Q: The target is a DUF3081 domain-containing protein from Alteromonadales.

Target sequence: MKNQLDVSGLLAAFNKISQYGQRTESGYKLDGIEASSDFDGYTVYLSDGVSQLTVFFHNKYQLDTPDNAASERLLNKLTYIQTHEY

Starting nanobody: QVQLVESGGGLAQAGGSLRLSCAASGRTWDLKAMAWFRQPPGKEREFVAAGSVRGDSTYYADSVKGRFTISRDNAKNTVYLQMNSLKPEDTAVYYCAAGFLDFGPSEEAYVYWGQGTQVTVSS

Predicted starting complex, target first:
Amino acid sequence: MKNQLDVSGLLAAFNKISQYGQRTESGYKLDGIEASSDFDGYTVYLSDGVSQLTVFFHNKYQLDTPDNAASERLLNKLTYIQTHEY
Amino acid sequence: QVQLVESGGGLAQAGGSLRLSCAASGRTWDLKAMAWFRQPPGKEREFVAAGSVRGDSTYYADSVKGRFTISRDNAKNTVYLQMNSLKPEDTAVYYCAAGFLDFGPSEEAYVYWGQGTQVTVSS
């Protein structure tokens, strides 16, 4: 259960948002998730406006969230995006 | 969207050289890296080389390190793979790939893929 999204899955979601989402000033937005990266492309940011997932080079990530329910909402949406065909 | 077109494949003798090119067109302004992968006959696709669009990082598979060189021409949005000291084991379909991240050999970092170009190295 706690392993439904690894770094590979997070990158897949980021790529779908970047490929199919609407451009914003900082990145792309799709299905309520905004995806962006730093200038060099080593750090990925995924946010639903409440929680933020930061994915680093070398298979690390950090989740900033106010509580477990908020974190589950973000992770469930990312799983949906990862697996949905657009 | 982005389209990738490979060229430069063909037949070479062992010890010889080939230079592959991959031109990117379309919405290329957000790309962070381009790479080469290859699929040998009957095997899974494997990483060969990658380079950042900024030109400040490169990555090579151990099997090609010292023999292959990735380079790019940013004005043309084109990446090259110079293949020297070719071996029969280099025989494969070579694919160009591009993506929004510079995660080196990680295949998931690449969103756009070319149709591939055949490289055949004979003894």

A: All structures and binding outcomes here are computed predictions, not experimental measurements.

Q: The first trial is R54K in the nanobody's CDR2, numbering sequentially along each chain. What happens?

A: R54 has no known partner, because the starting design cannot be placed reliably on the target. By the model, binding is about as likely as before. The placement stays uncertain, and the start remains the current lead.

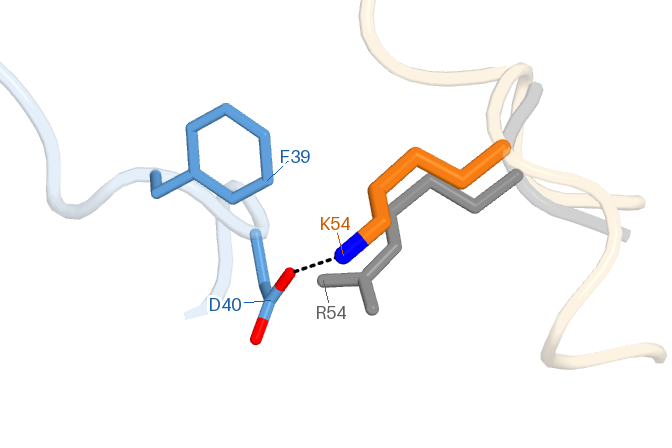
R54K near target F39 and D40, with the old side chain gray, the new one orange and target residues blue. Throughout, dashed lines are the polar contacts of just the one model drawn; the text counts only contacts that most of the models share.

Q: What about K32L in CDR1 with Y59F in CDR2?

A: Neither original residue has dependable contacts. The predicted chance of binding hardly moves. Removing a charge and a hydroxyl leaves the pose unresolved, and neither replacement is kept.

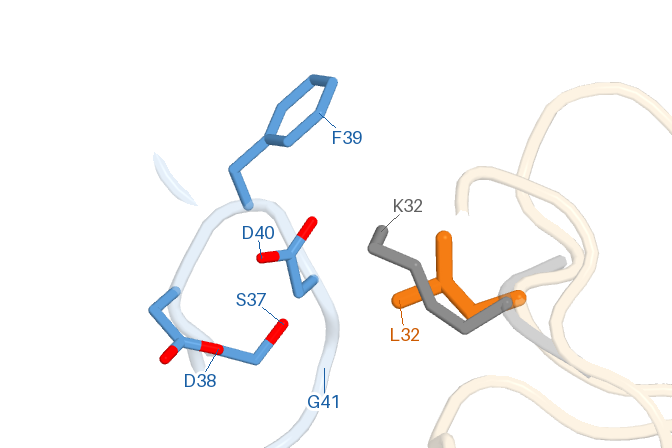
K32L beside target residues S37 through G41.

Q: And F103D in CDR3?

A: F103 also has no established partner. The model finds this variant less likely to bind. Trading a nonpolar ring for a charge may remove useful hydrophobic surface, though there is no trustworthy pose to confirm that.

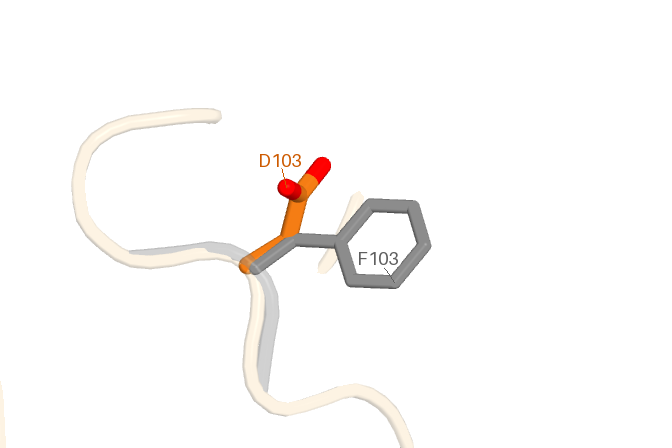
F103D, with the old binder overlaid on the new pose and no target residue close enough to draw.

Q: How does L101F in CDR3 fare?

A: L101's contacts are likewise undefined. With phenylalanine, the nanobody is more likely to bind, by the model, and becomes the current lead. A defined pose appears, with F101 against target L11, F14 and V44. The broad ring probably fills this hydrophobic patch better than leucine.

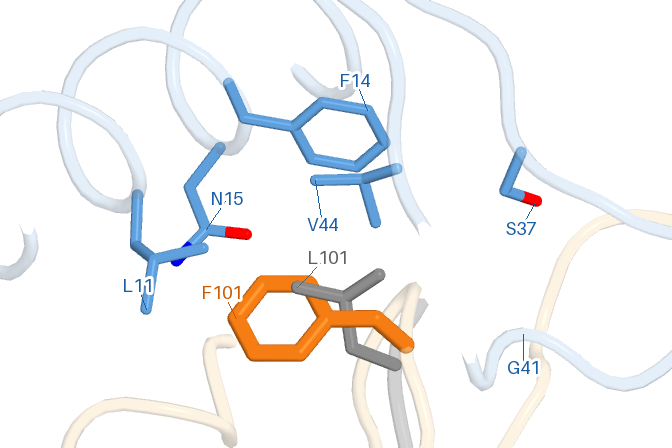
L101F among target L11, F14, N15, S37, G41 and V44.

Q: What does F100H do next door?

A: F100 rests against target S18. Binding becomes far less likely in the prediction, and the defined pose disappears. The smaller, more polar histidine may supply too little nonpolar surface against that helix.

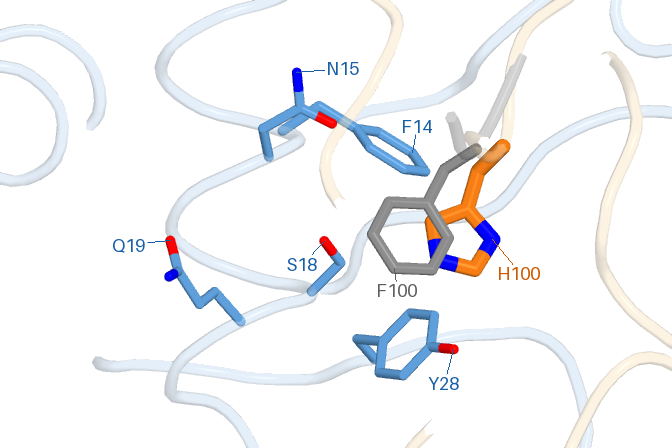
F100H near target F14, N15, S18, Q19 and Y28.

Q: And R54K, this time on the current lead?

A: R54 now lies against target F39. The model rates the variant much less likely to bind and cannot settle on a placement. Lysine keeps the charge, so arginine's flat guanidinium group may be what suits the aromatic ring. The first trial presumably had no settled interface to disrupt.

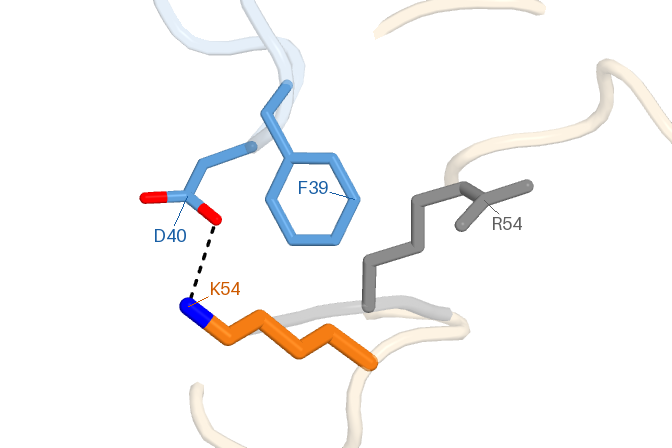
R54K beside target F39 and D40.

Q: What follows from V111H in CDR3?

A: V111 touches N15 and Q19 on the target helix. The computed likelihood of binding drops sharply, and no reliable pose survives. Although those neighbors are polar, the space may suit a compact valine better than an imidazole ring.

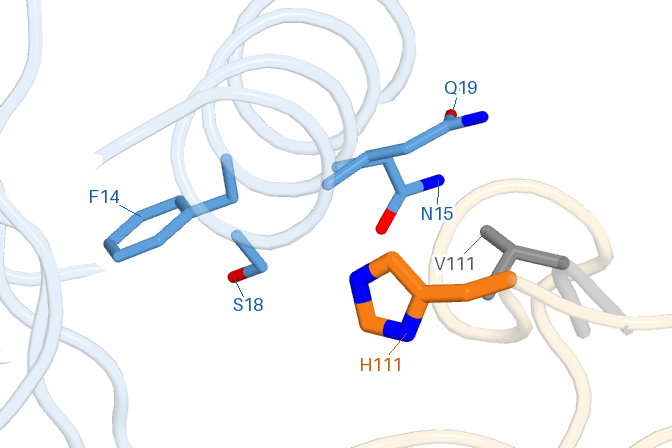
V111H near target F14, N15, S18 and Q19.

Q: How about K32W?

A: K32 sits against G41 in a target loop. This version is far less likely to bind, by the model. Its position becomes uncertain, perhaps because rigid, bulky tryptophan cannot follow the loop as flexible lysine can.

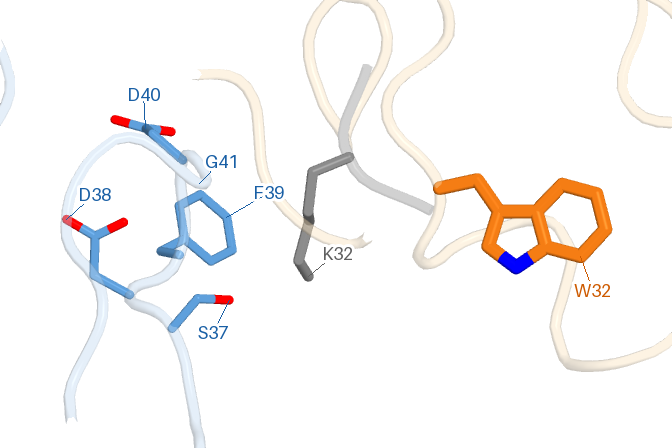
K32W alongside target residues S37 through G41.

Q: The next trial pairs W29S in CDR1 with D102F in CDR3. What comes of it?

A: W29 touches target R23 and hydrogen-bonds to Y28. D102 contacts target Y42 and makes a backbone-to-backbone hydrogen bond with G41. The pair is predicted to make binding more likely, and both join the current lead.

S29 has no persistent contact, and the nanobody's R27 loses a hydrogen bond to the target's S18 backbone. F102 keeps both of aspartate's interactions. A ring may suit Y42 better than a carboxylate does, but neither replacement can be credited alone.

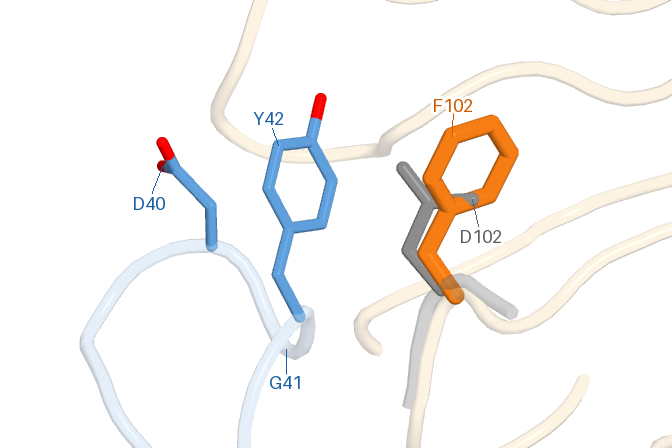
D102F beside target D40, G41 and Y42.

Q: What about D30N in CDR1 with S106D in CDR3?

A: D30 forms a salt bridge with target R23, and both touches and hydrogen-bonds to Y28. S106 has no regular partner. By the model, binding is less likely. N30 still touches Y28 but loses both polar interactions, while D106 finds no steady contact. The missing salt bridge is a plausible cause, though the added charge at 106 could contribute.

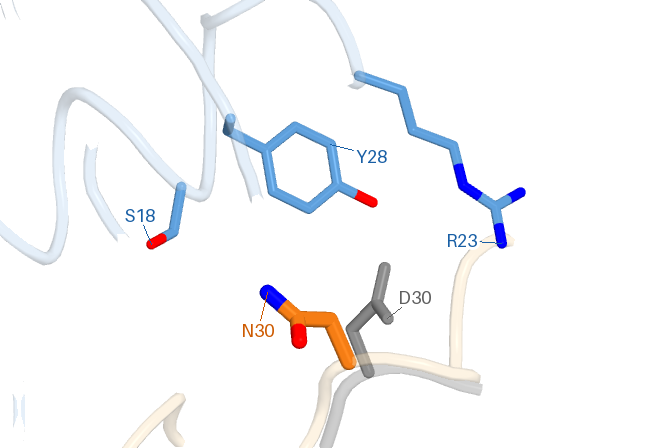
D30N near target S18, R23 and Y28.

Q: How does F103W compare?

A: F103 now nestles among target L11, Y42, V44, V55, F56 and F57. The modelled chance of binding is essentially unchanged, so phenylalanine stays. Tryptophan adds target V7 and N59 and a hydrogen bond to Y42's backbone, but gives up packing with Y42 and V44. The nanobody's S57 also loses its packing against Y42. Gains and losses seem to cancel.

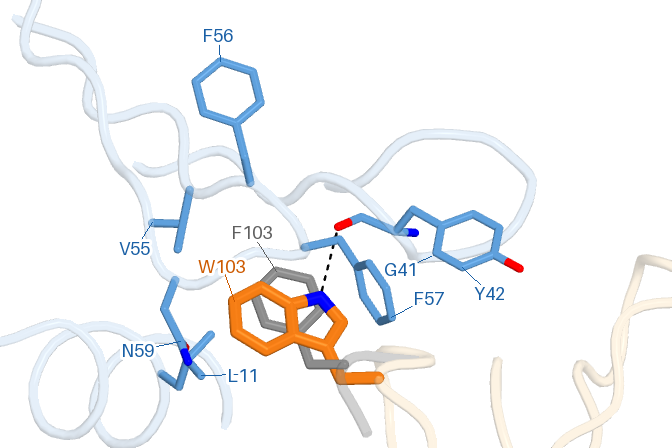
F103W among target L11, G41, Y42, V55, F56, F57 and N59.

Q: And F100H together with F101V?

A: F100 meets target S18, while F101 covers L11, F14, N15 and V44. The combination is far less likely to bind, according to the model, and has no dependable pose. Valine probably underfills the hydrophobic patch, but F100H alone already caused a large drop, so valine's share is unknown.

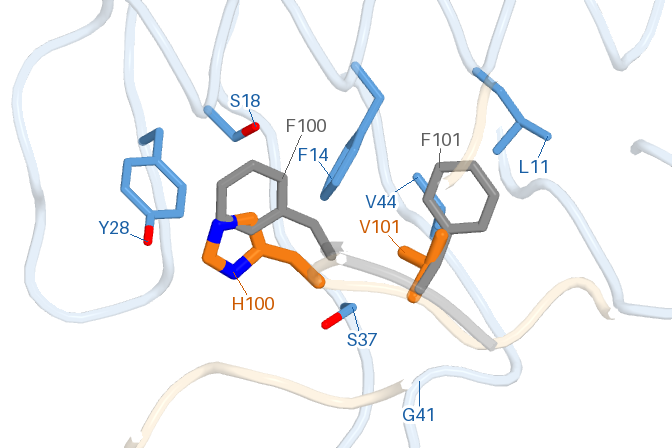
F101V and F100H near target L11, F14, S18, Y28 and V44.

Q: What does F103Y do?

A: F103 occupies the largely hydrophobic site that includes target L11, V44 and F56. Tyrosine leaves the design less likely to bind in the prediction. It keeps only L11 of the old partners, touches target V7 and N59, and hydrogen-bonds to N59. The nanobody's K32 also loses a hydrogen bond to the target's D38 backbone. Since the larger tryptophan is tolerated, the hydroxyl seems a likelier problem than size.

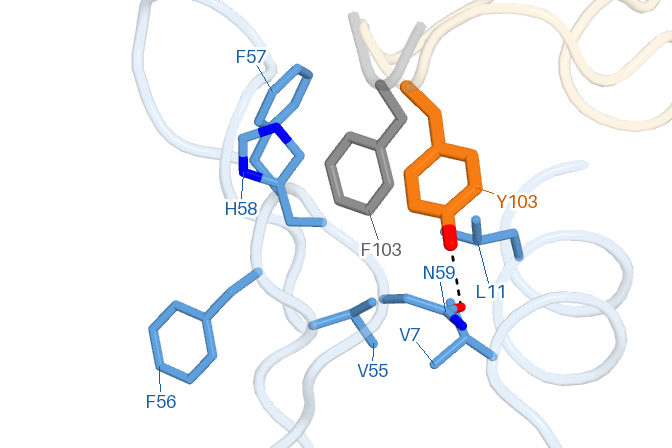
F103Y near target V7, L11 and V55 through N59.

Q: What happens with D30A and F102I?

A: D30 engages target R23 and Y28, and F102 engages G41 and Y42. The model makes binding much less likely and loses the defined pose. Alanine cannot form the salt bridge, and branched isoleucine may fit poorly against Y42. Either or both could be responsible.

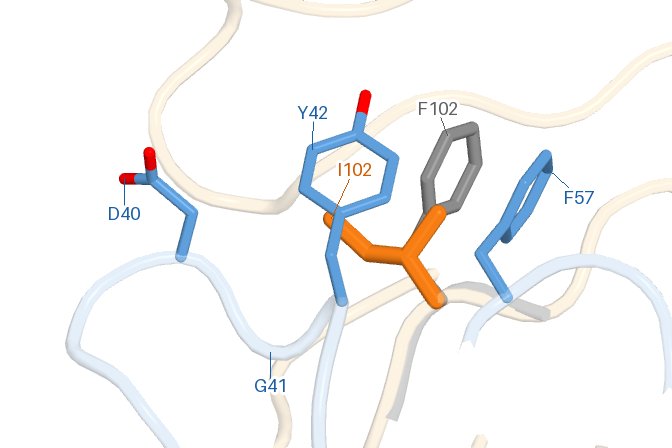
F102I near target D40, G41, Y42 and F57.

Q: How does A109L in CDR3 turn out?

A: A109 only grazes target N15. The leucine variant is more likely to bind, by the model, and takes over as the current lead. L109 brushes both L11 and N15. It may extend the nonpolar surface over the helix, but such light contacts do not fully explain the gain.

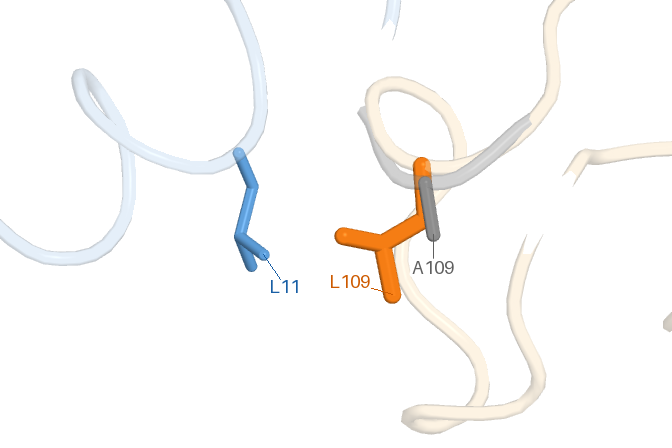
A109L beside target L11.

Q: And S52D in CDR2?

A: S52 makes faint contact with target D40 and Y42. Predicted binding becomes less likely, so serine stays. D52 leans on Y42 and hydrogen-bonds to it, while the nanobody's R54 gains a salt bridge with D40. However, its K32 swaps a hydrogen bond to target S37 for one to F39's backbone, and its S57 no longer packs against Y42. That rearrangement, or placing a negative charge near D40, may outweigh the new bonds.

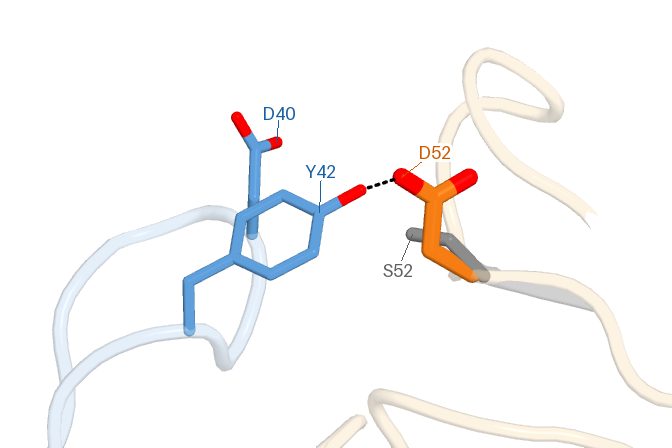
S52D beside target D40 and Y42.

Q: Which design is best overall?

A: The one carrying W29S, L101F, D102F and A109L. By the model, it is far more likely to bind than the start, with moderate confidence in its interface.

Final sequence: QVQLVESGGGLAQAGGSLRLSCAASGRTSDLKAMAWFRQPPGKEREFVAAGSVRGDSTYYADSVKGRFTISRDNAKNTVYLQMNSLKPEDTAVYYCAAGFFFFGPSEELYVYWGQGTQVTVSS

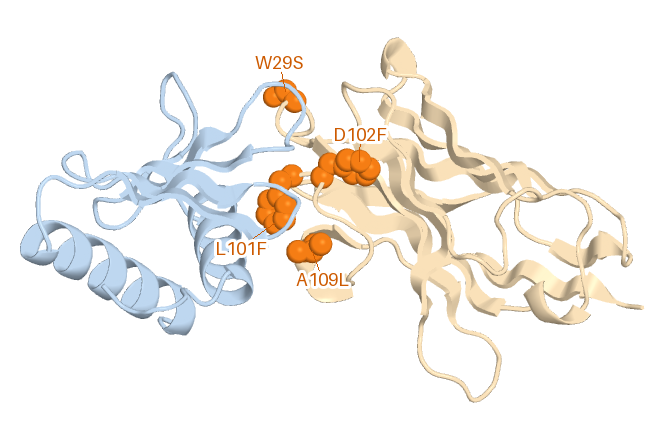
The final complex, with the target pale blue, the binder pale orange and side chains that differ from the start as orange spheres.

Q: What does this target want from a binder?

A: The predictions favor an aromatic CDR3. The binder's F101 covers target L11, F14 and V44, and F103 fills the adjoining site toward V55, F56 and F57, where tryptophan also serves. F102 lies against Y42, with its backbone bonded to G41. Along the target helix, the preferred residues are phenylalanine at binder position 100, leucine at 109 and compact valine at 111.

Around that core, the model favors keeping D30 for target R23 and Y28, K32 for S37 and the following loop, and R54 for F39. The binder's R27 and S57 add hydrogen bonds to the target's S18 backbone and Y42, respectively.

The predictions argue against histidine at 100 or 111, aspartate or tyrosine at 103, tryptophan at 32, lysine at 54 and aspartate at 52. New polar bonds do not appear to help when they displace existing packing.